# Residue replacements in a nanobody against a CDGSH zinc finger protein

The target was an iron-binding zinc finger CDGSH type domain-containing protein from unclassified Methanomicrobiales.

Target sequence: MKIKSLPNGPNMLETEESLTLKTDAGEKPLKTPCYLCRCGHSKTKPLCDGSHLAAKFEAPAAEIVGGKKT

Starting nanobody, numbered sequentially rather than by an antibody scheme: QVQLQESGGGLVQPGGSLRLSCAASGSTSNIYLMGWYRQAPGKQRELVAAIPIFGNTYYADSVKGRFTISRDNAKNTVYLQMNSLKPEDTAVYYCTANDINRYSPYWGQGTQVTVSS

A model of the two together, with the target as the first chain:
């Protein structure tokens, strides 16, 4: 599993596992990679809708890489 | 590198319609979002619409209900359908593409849209 915070953009979740979005409204599958709101302005949270551009959101790129604990 | 080529601009009367196209070429595999900006003379460039590769579209309040952004992934092309055009919509319209590795988007050269009697 890898989460890549895109430059000035959303968090990109990339995995070989299947993903399910669970909300009070129900469940739906998500494709990978998927893009998660980082700016706080998406009208479709947790998913990105591009509003980070309108908000002129600025944040550094970063990466979190999953691994097995040993 | 990514190259963006806009087309479909022109002169139209108020109330008319235009459809802009933007074809992306080059190394496009890392593009996660495409969009349209506009800049009127003497004004700052503003975001008009954006379409992520996955997810919902974004529209500026000034164009909601009149403009529709869409994408043809097979052609690496994004479209902006502009209906009910007003003189206030007169601007140079720029296509943009955001790459997962870049802080700044790629920009097209722009296409002029003029709404006048």
């Amino acid at each position: 599993m890898k989460i890549k915070s895109l430059p000035n953009g959303p968090n990109m979740l990339e995995t070989e596992e299947s993903l399910t979005l669970k909300t009070d409204a129900g469940e739906k599958p998500l494709k990978t990679p998927c893009y998660l709101c980082r700016c706080g302005h998406s009208k479709t949270k947790p998913l990105c809708d591009g509003s980070h551009l309108a908000a002129k959101f600025e944040a550094p790129a970063a990466e979190i890489v999953g691994g097995k604990k040993t | 590198q990514v190259q963006l080529q806009e087309s479909g601009g022109g002169l139209v009367q108020p109330g008319g319609s235009l459809r802009l196209s933007c074809a992306a070429s080059g190394s496009t595999s890392n593009i996660y979002l495409m969009g349209w900006y506009r800049q009127a003379p003497g004004k700052q460039r503003e975001l008009v619409a954006a379409i992520p590769i996955f997810g919902n579209t974004y529209y500026a309040d000034s164009v909601k209900g009149r403009f529709t952004i869409s994408r043809d992934n097979a052609k690496n092309t994004v479209y902006l359908q502009m209906n009910s055009l007003k003189p206030e919509d007169t601007a140079v319209y720029y296509c943009t593409a955001n790459d997962i590795n870049r802080y700044s988007p790629y920009w097209g050269q722009g296409t002029q849209v003029t709404v006048s009697s």

Every structure and binding effect described here was predicted by computation, not measured.

1. The first variant changed binder Y to L at position 32 and L to F at position 33, both in CDR1, and its engagement with the target likely fell sharply. Y32 had rested against target L6, P10 and Y35 and hydrogen-bonded to H52, while L33 had touched target L53. The variant could not be placed reliably, and the two effects could not be separated.

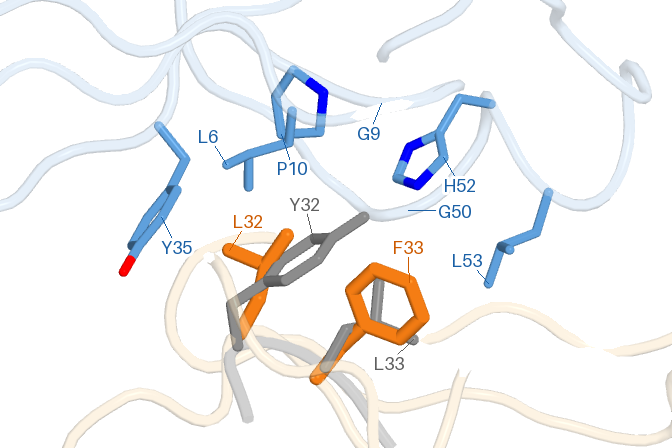
Y to L at position 32 and L to F at position 33 near target P10, Y35, H52 and L53, with old side chains gray, new ones orange and target residues blue. In every panel, a dashed line is a polar contact in that particular model; the description keeps to bonds found in a majority of the models.

2. With Y to N at position 32 alone, the nanobody was predicted to bind far worse than the starting design. No dependable arrangement emerged. Asparagine can form hydrogen bonds, but was probably too small and polar to cover target L6, P10 and Y35 as the ring had.

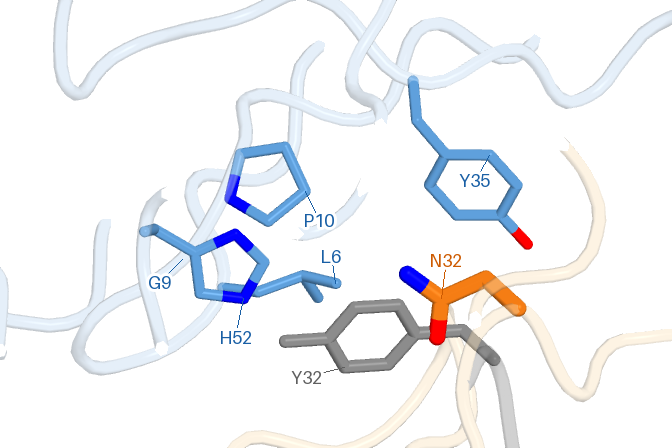
Y to N at position 32, beside target L6, P10, Y35 and H52.

3. Replacing L with Y at position 33 and N with D at position 56, in CDR2, undermined the predicted interaction. The new geometry was uncertain, but N56 had lain against target D49, so an aspartate there may have been repelled. Tyrosine may also have been too bulky beside target L53.

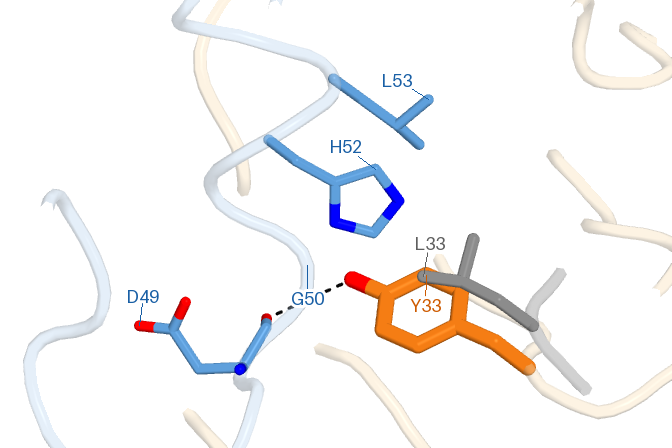
L to Y at position 33, with target D49, G50, H52 and L53.

4. The variant with Y to K at position 32 was predicted to engage the target far less strongly than the starting design. Its position on the target was unresolved. A flexible, charged chain was presumably a poor substitute for a flat ring on the largely nonpolar patch of target L6, P10 and Y35.

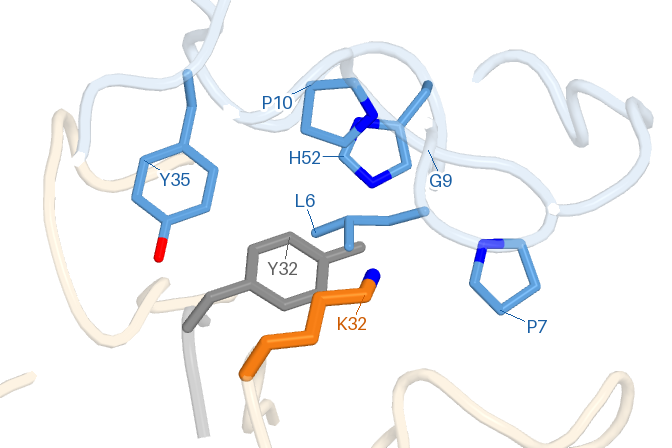
Y to K at position 32, among target L6, P7, P10, Y35 and H52.

5. For N to L at position 56 with Y to F at position 103, in CDR3, the prediction was looser binding. Position 56 exchanged its contact with target D49 for one with T44. Y103 had lain against target P7, N8 and P60 and hydrogen-bonded to the backbone of A61. Phenylalanine, lacking the hydroxyl, kept only the P7 contact and a backbone hydrogen bond to N8. That suggested a role for the hydroxyl, though L56 could have contributed.

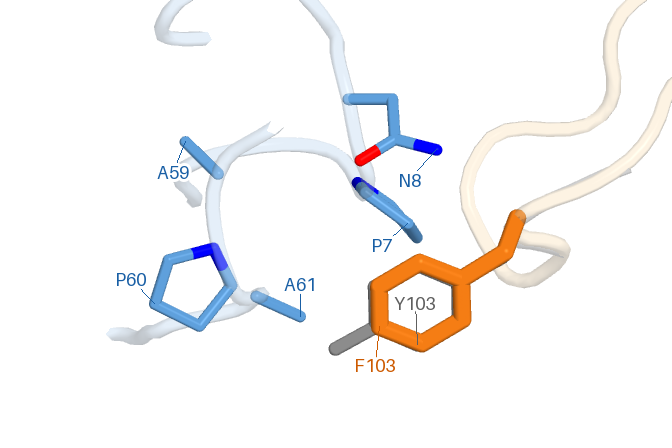
Y to F at position 103, alongside target P7, N8, P60 and A61.

6. With Y to R at position 32, engagement likely weakened greatly, and the starting design remained the best design so far. There was no trustworthy model of the complex. Despite its planar end group, arginine apparently could not reproduce tyrosine's nonpolar contacts and its hydrogen bond to target H52.

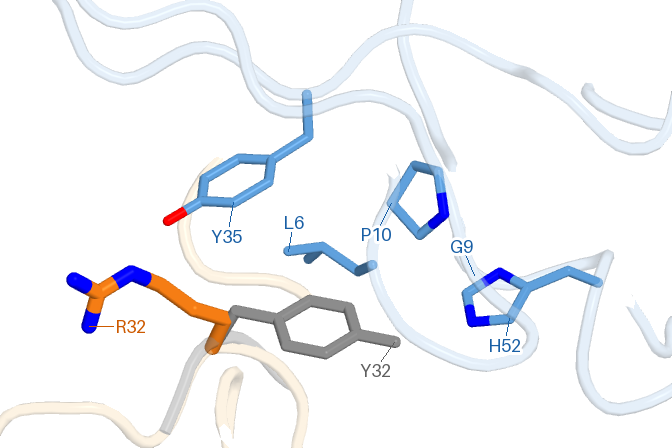
Y to R at position 32, laid onto the earlier design's pose near target L6, P10, Y35 and H52.

7. Three CDR2 replacements, P to I at position 52, F to W at position 54 and Y to E at position 58, together reinforced the predicted interaction. Proline had touched only target D49, whereas isoleucine also reached Y35 and C48. Tryptophan kept the contact with target K31, gave up Y35 and added a hydrogen bond to the backbone of P33, which a phenylalanine ring cannot make. E58 kept target S51, traded A54 for G50, and gained a salt bridge to K43 and a backbone-to-backbone hydrogen bond with D49, although its charge sat close to that aspartate. No single replacement could be credited, and all three were carried forward.

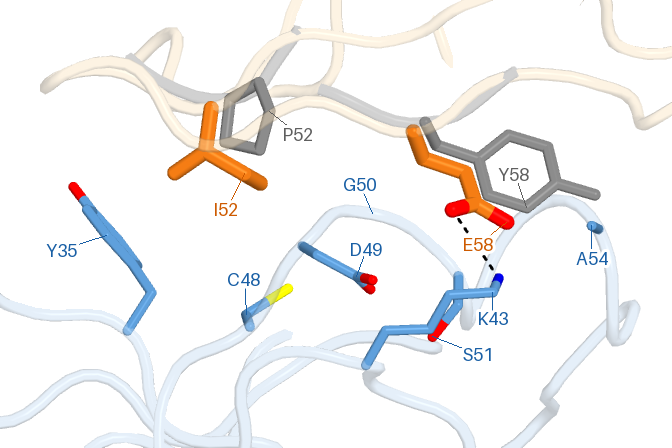
Y to E at position 58 and P to I at position 52, with target Y35, K43, C48, D49 and S51.

8. Given Y to N at both positions 32 and 103, the nanobody ended up with far worse predicted binding than the best design so far. It found no convincing placement. The rings against target L6, P10 and Y35 and against P7 and P60 were both gone. Since N32 alone had already been very damaging, this said little about position 103.

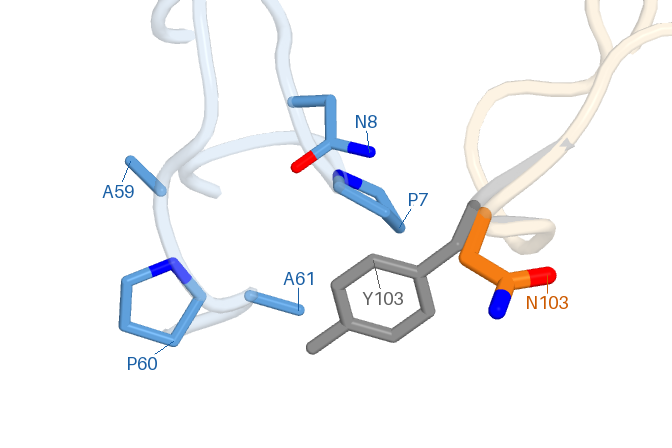
Y to N at position 103, laid onto the earlier design's pose beside target P7, N8, P60 and A61.

9. The variant with N to D at position 101 and Y to L at position 103 was computed to engage the target far less strongly than the best design so far. D101 turned a hydrogen bond with target K4 into a salt bridge. L103, however, only grazed target P7 and N8, losing the P60 contact and the hydrogen bonds to N8 and A61. Those losses probably outweighed anything the charge pair offered.

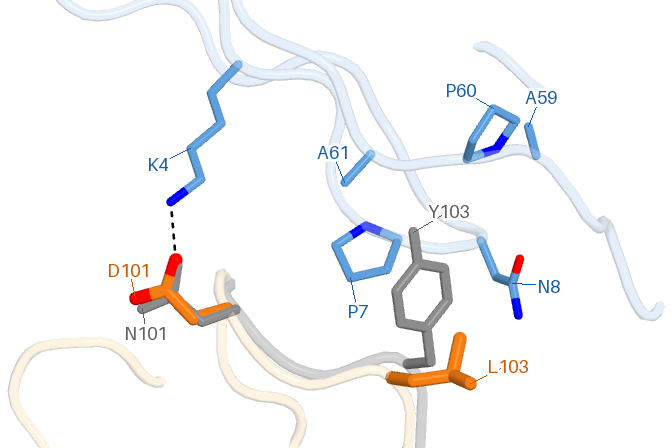
Y to L at position 103 and N to D at position 101, with target K4, P7, N8, P60 and A61.

10. For T to I at position 57, in CDR2, and Y to E at position 103, modelled binding was looser. Either residue at 57 merely brushed target D49. Glutamate at 103 hardly reached target P7 and N8 and made neither of tyrosine's hydrogen bonds, so it seemed the likelier cause. Elsewhere, binder N56 gained a contact with target T44, and binder E58 lost one with target S51.

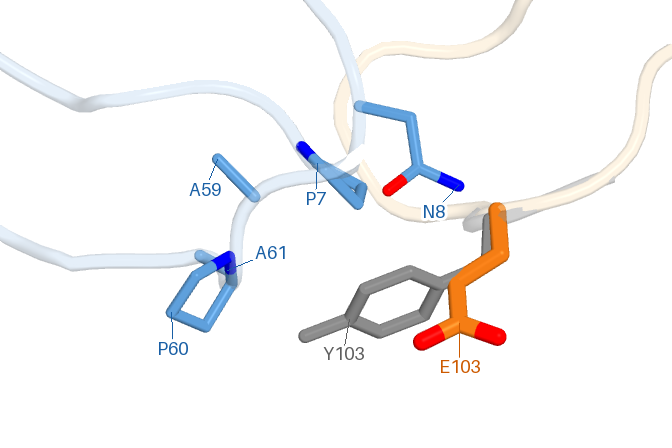
Y to E at position 103, near target P7, N8, P60 and A61.

11. After Y to R at position 32, L to T at position 33 and E to S at position 58, engagement likely faded badly. The complex was too uncertain to read contacts from. Serine could not retain the salt bridge to target K43, and threonine offered target L53 less nonpolar surface, but variant 6 suggested that R32 alone could account for the drop.

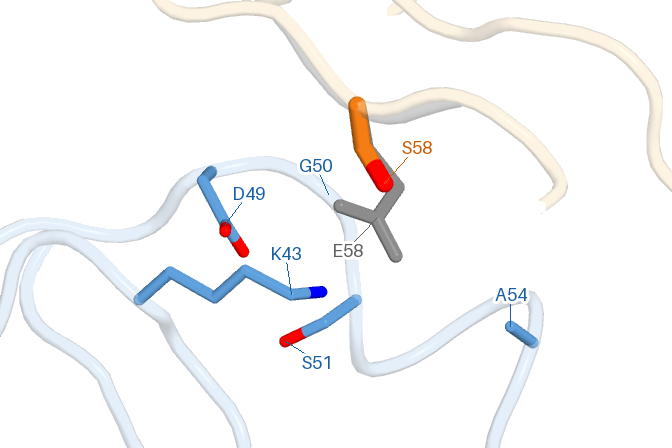
E to S at position 58, laid onto the earlier design's pose by target K43, D49, S51 and A54.

12. With E to Y at position 58, restoring the original residue, the nanobody was predicted to bind better. Tyrosine lay against target G50, S51 and A54, at the start of a short helix. It gave up the K43 salt bridge and, in this model, the backbone hydrogen bond with D49, but also removed a negative charge beside that aspartate. Broader packing and less repulsion plausibly explained the gain, and implied that variant 7 had benefited from position 52, 54 or both. This became the best design so far.

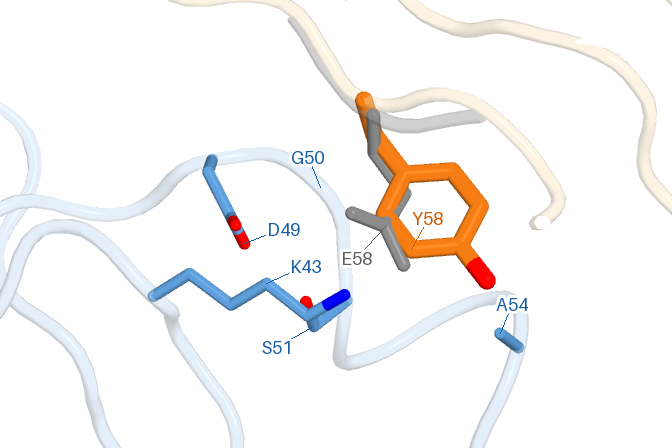
E to Y at position 58, with target K43, D49, G50, S51 and A54.

13. Changing I to V at position 52 and I to E at position 53 strengthened the computed interaction. The smaller valine still touched target Y35, C48 and D49. Glutamate kept isoleucine's contact with target Y35 and added a hydrogen bond to it, while binder Y32 now also rested against target H52. The new bond was a reasonable explanation, though valine may have eased the fit. Both replacements were kept.

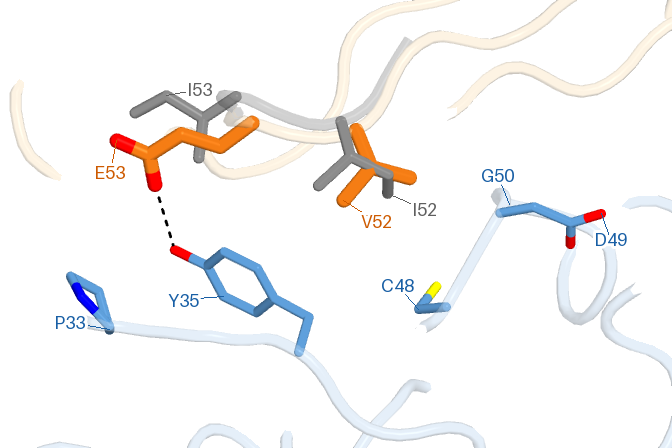
I to V at position 52 and I to E at position 53, beside target P33, Y35, C48 and D49.

14. The variant with Y to L at position 32 and T to K at position 57 was expected to engage the target far less strongly than the best design so far. No reliable binding mode emerged. T57 had scarcely met target D49, so suspicion fell mainly on leucine, which is hydrophobic but has neither tyrosine's broad ring nor a hydroxyl to offer target H52.

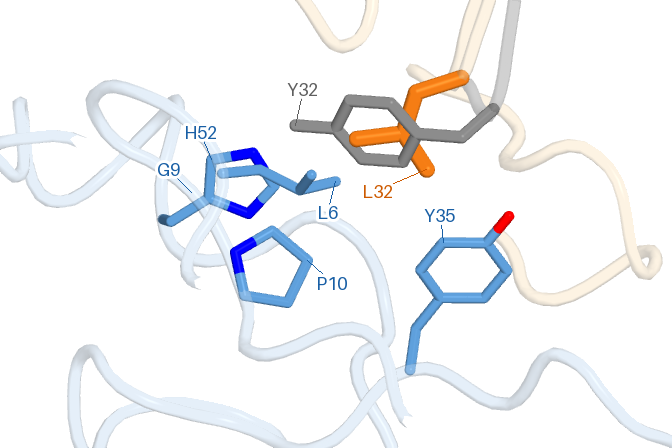
Y to L at position 32, near target L6, P10, Y35 and H52.

15. For N to F at position 56, R to M at position 102 and Y to L at position 103, predicted binding was much looser. F56 touched target T44, L47 and D49, but forfeited the hydrogen bonds that N56 by now made to T44 and the backbone of C48. Position 102 only skimmed target P7 before and after. L103 kept just the P7 contact and lost both hydrogen bonds. Added nonpolar contact apparently did not compensate for the losses at 56 and 103.

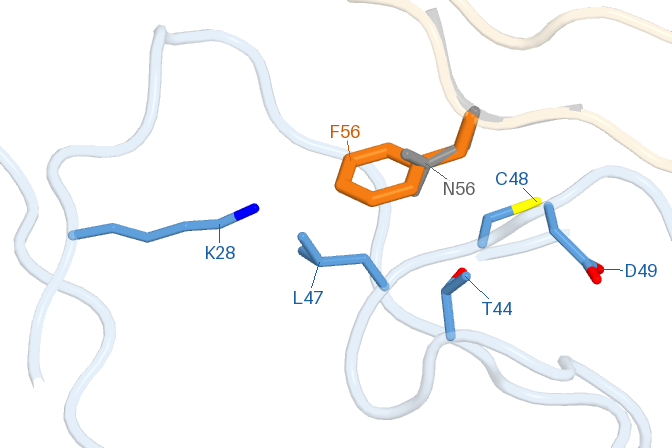
N to F at position 56, among target T44, L47, C48 and D49.

16. With E to D at position 53, W to R at position 54 and N to V at position 56, engagement likely declined. The shorter D53 still touched target Y35 but lost the hydrogen bond. R54 lost tryptophan's packing and its bond to the target P33 backbone, and put a positive charge near K31. V56 touched target D49 without asparagine's two hydrogen bonds. Binder Y32 also stopped packing against target H52, and binder Y58 lost a backbone hydrogen bond it had regained with target D49. Any of these could have contributed.

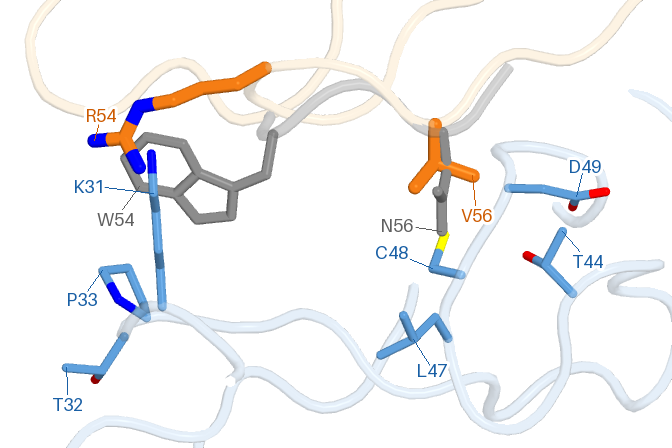
N to V at position 56 and W to R at position 54, with target K31, P33, T44, C48 and D49.

The best design overall was variant 13, predicted to bind far better than the start, with a confidently modelled interface. It carried P to V at position 52, I to E at position 53 and F to W at position 54.

Final sequence: QVQLQESGGGLVQPGGSLRLSCAASGSTSNIYLMGWYRQAPGKQRELVAAIVEWGNTYYADSVKGRFTISRDNAKNTVYLQMNSLKPEDTAVYYCTANDINRYSPYWGQGTQVTVSS

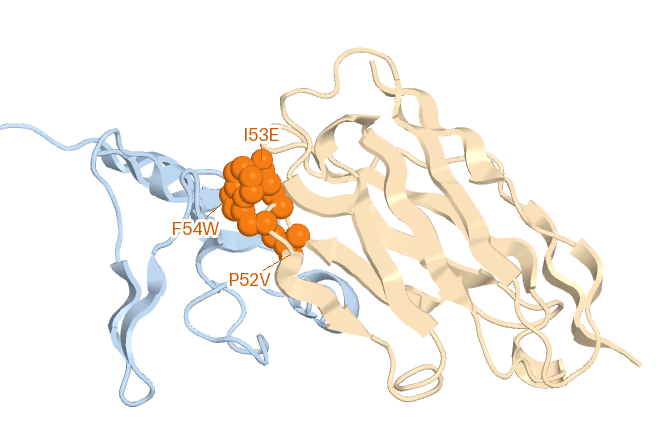
The whole final complex, with the target pale blue, the nanobody pale orange and the side chains that differ from the start as orange spheres.

For this target, the predictions favored a binder anchored by tyrosines. Binder Y32 covered target L6, P10 and Y35 and bonded to H52, and every variant lacking it fared far worse. Binder Y103 spanned target P7, N8 and P60 and bonded to N8 and A61. Every variant lacking it also fell back, although it was never replaced alone. At binder position 58, tyrosine against target S51 and A54 was preferred to glutamate.

Elsewhere in CDR2, the favored combination was a compact hydrophobic residue at 52, an acceptor long enough to reach target Y35 at 53, an aromatic donor for the target P33 backbone at 54, and a neutral amide at 56. Binder L33 and L47 supplied nonpolar contacts to the target helix, and I100 to target L6 and M12, though none was tested alone. The predictions argued against removing the anchoring rings, trading hydrogen bonds for nonpolar bulk, or placing like charges beside target D49 or K31.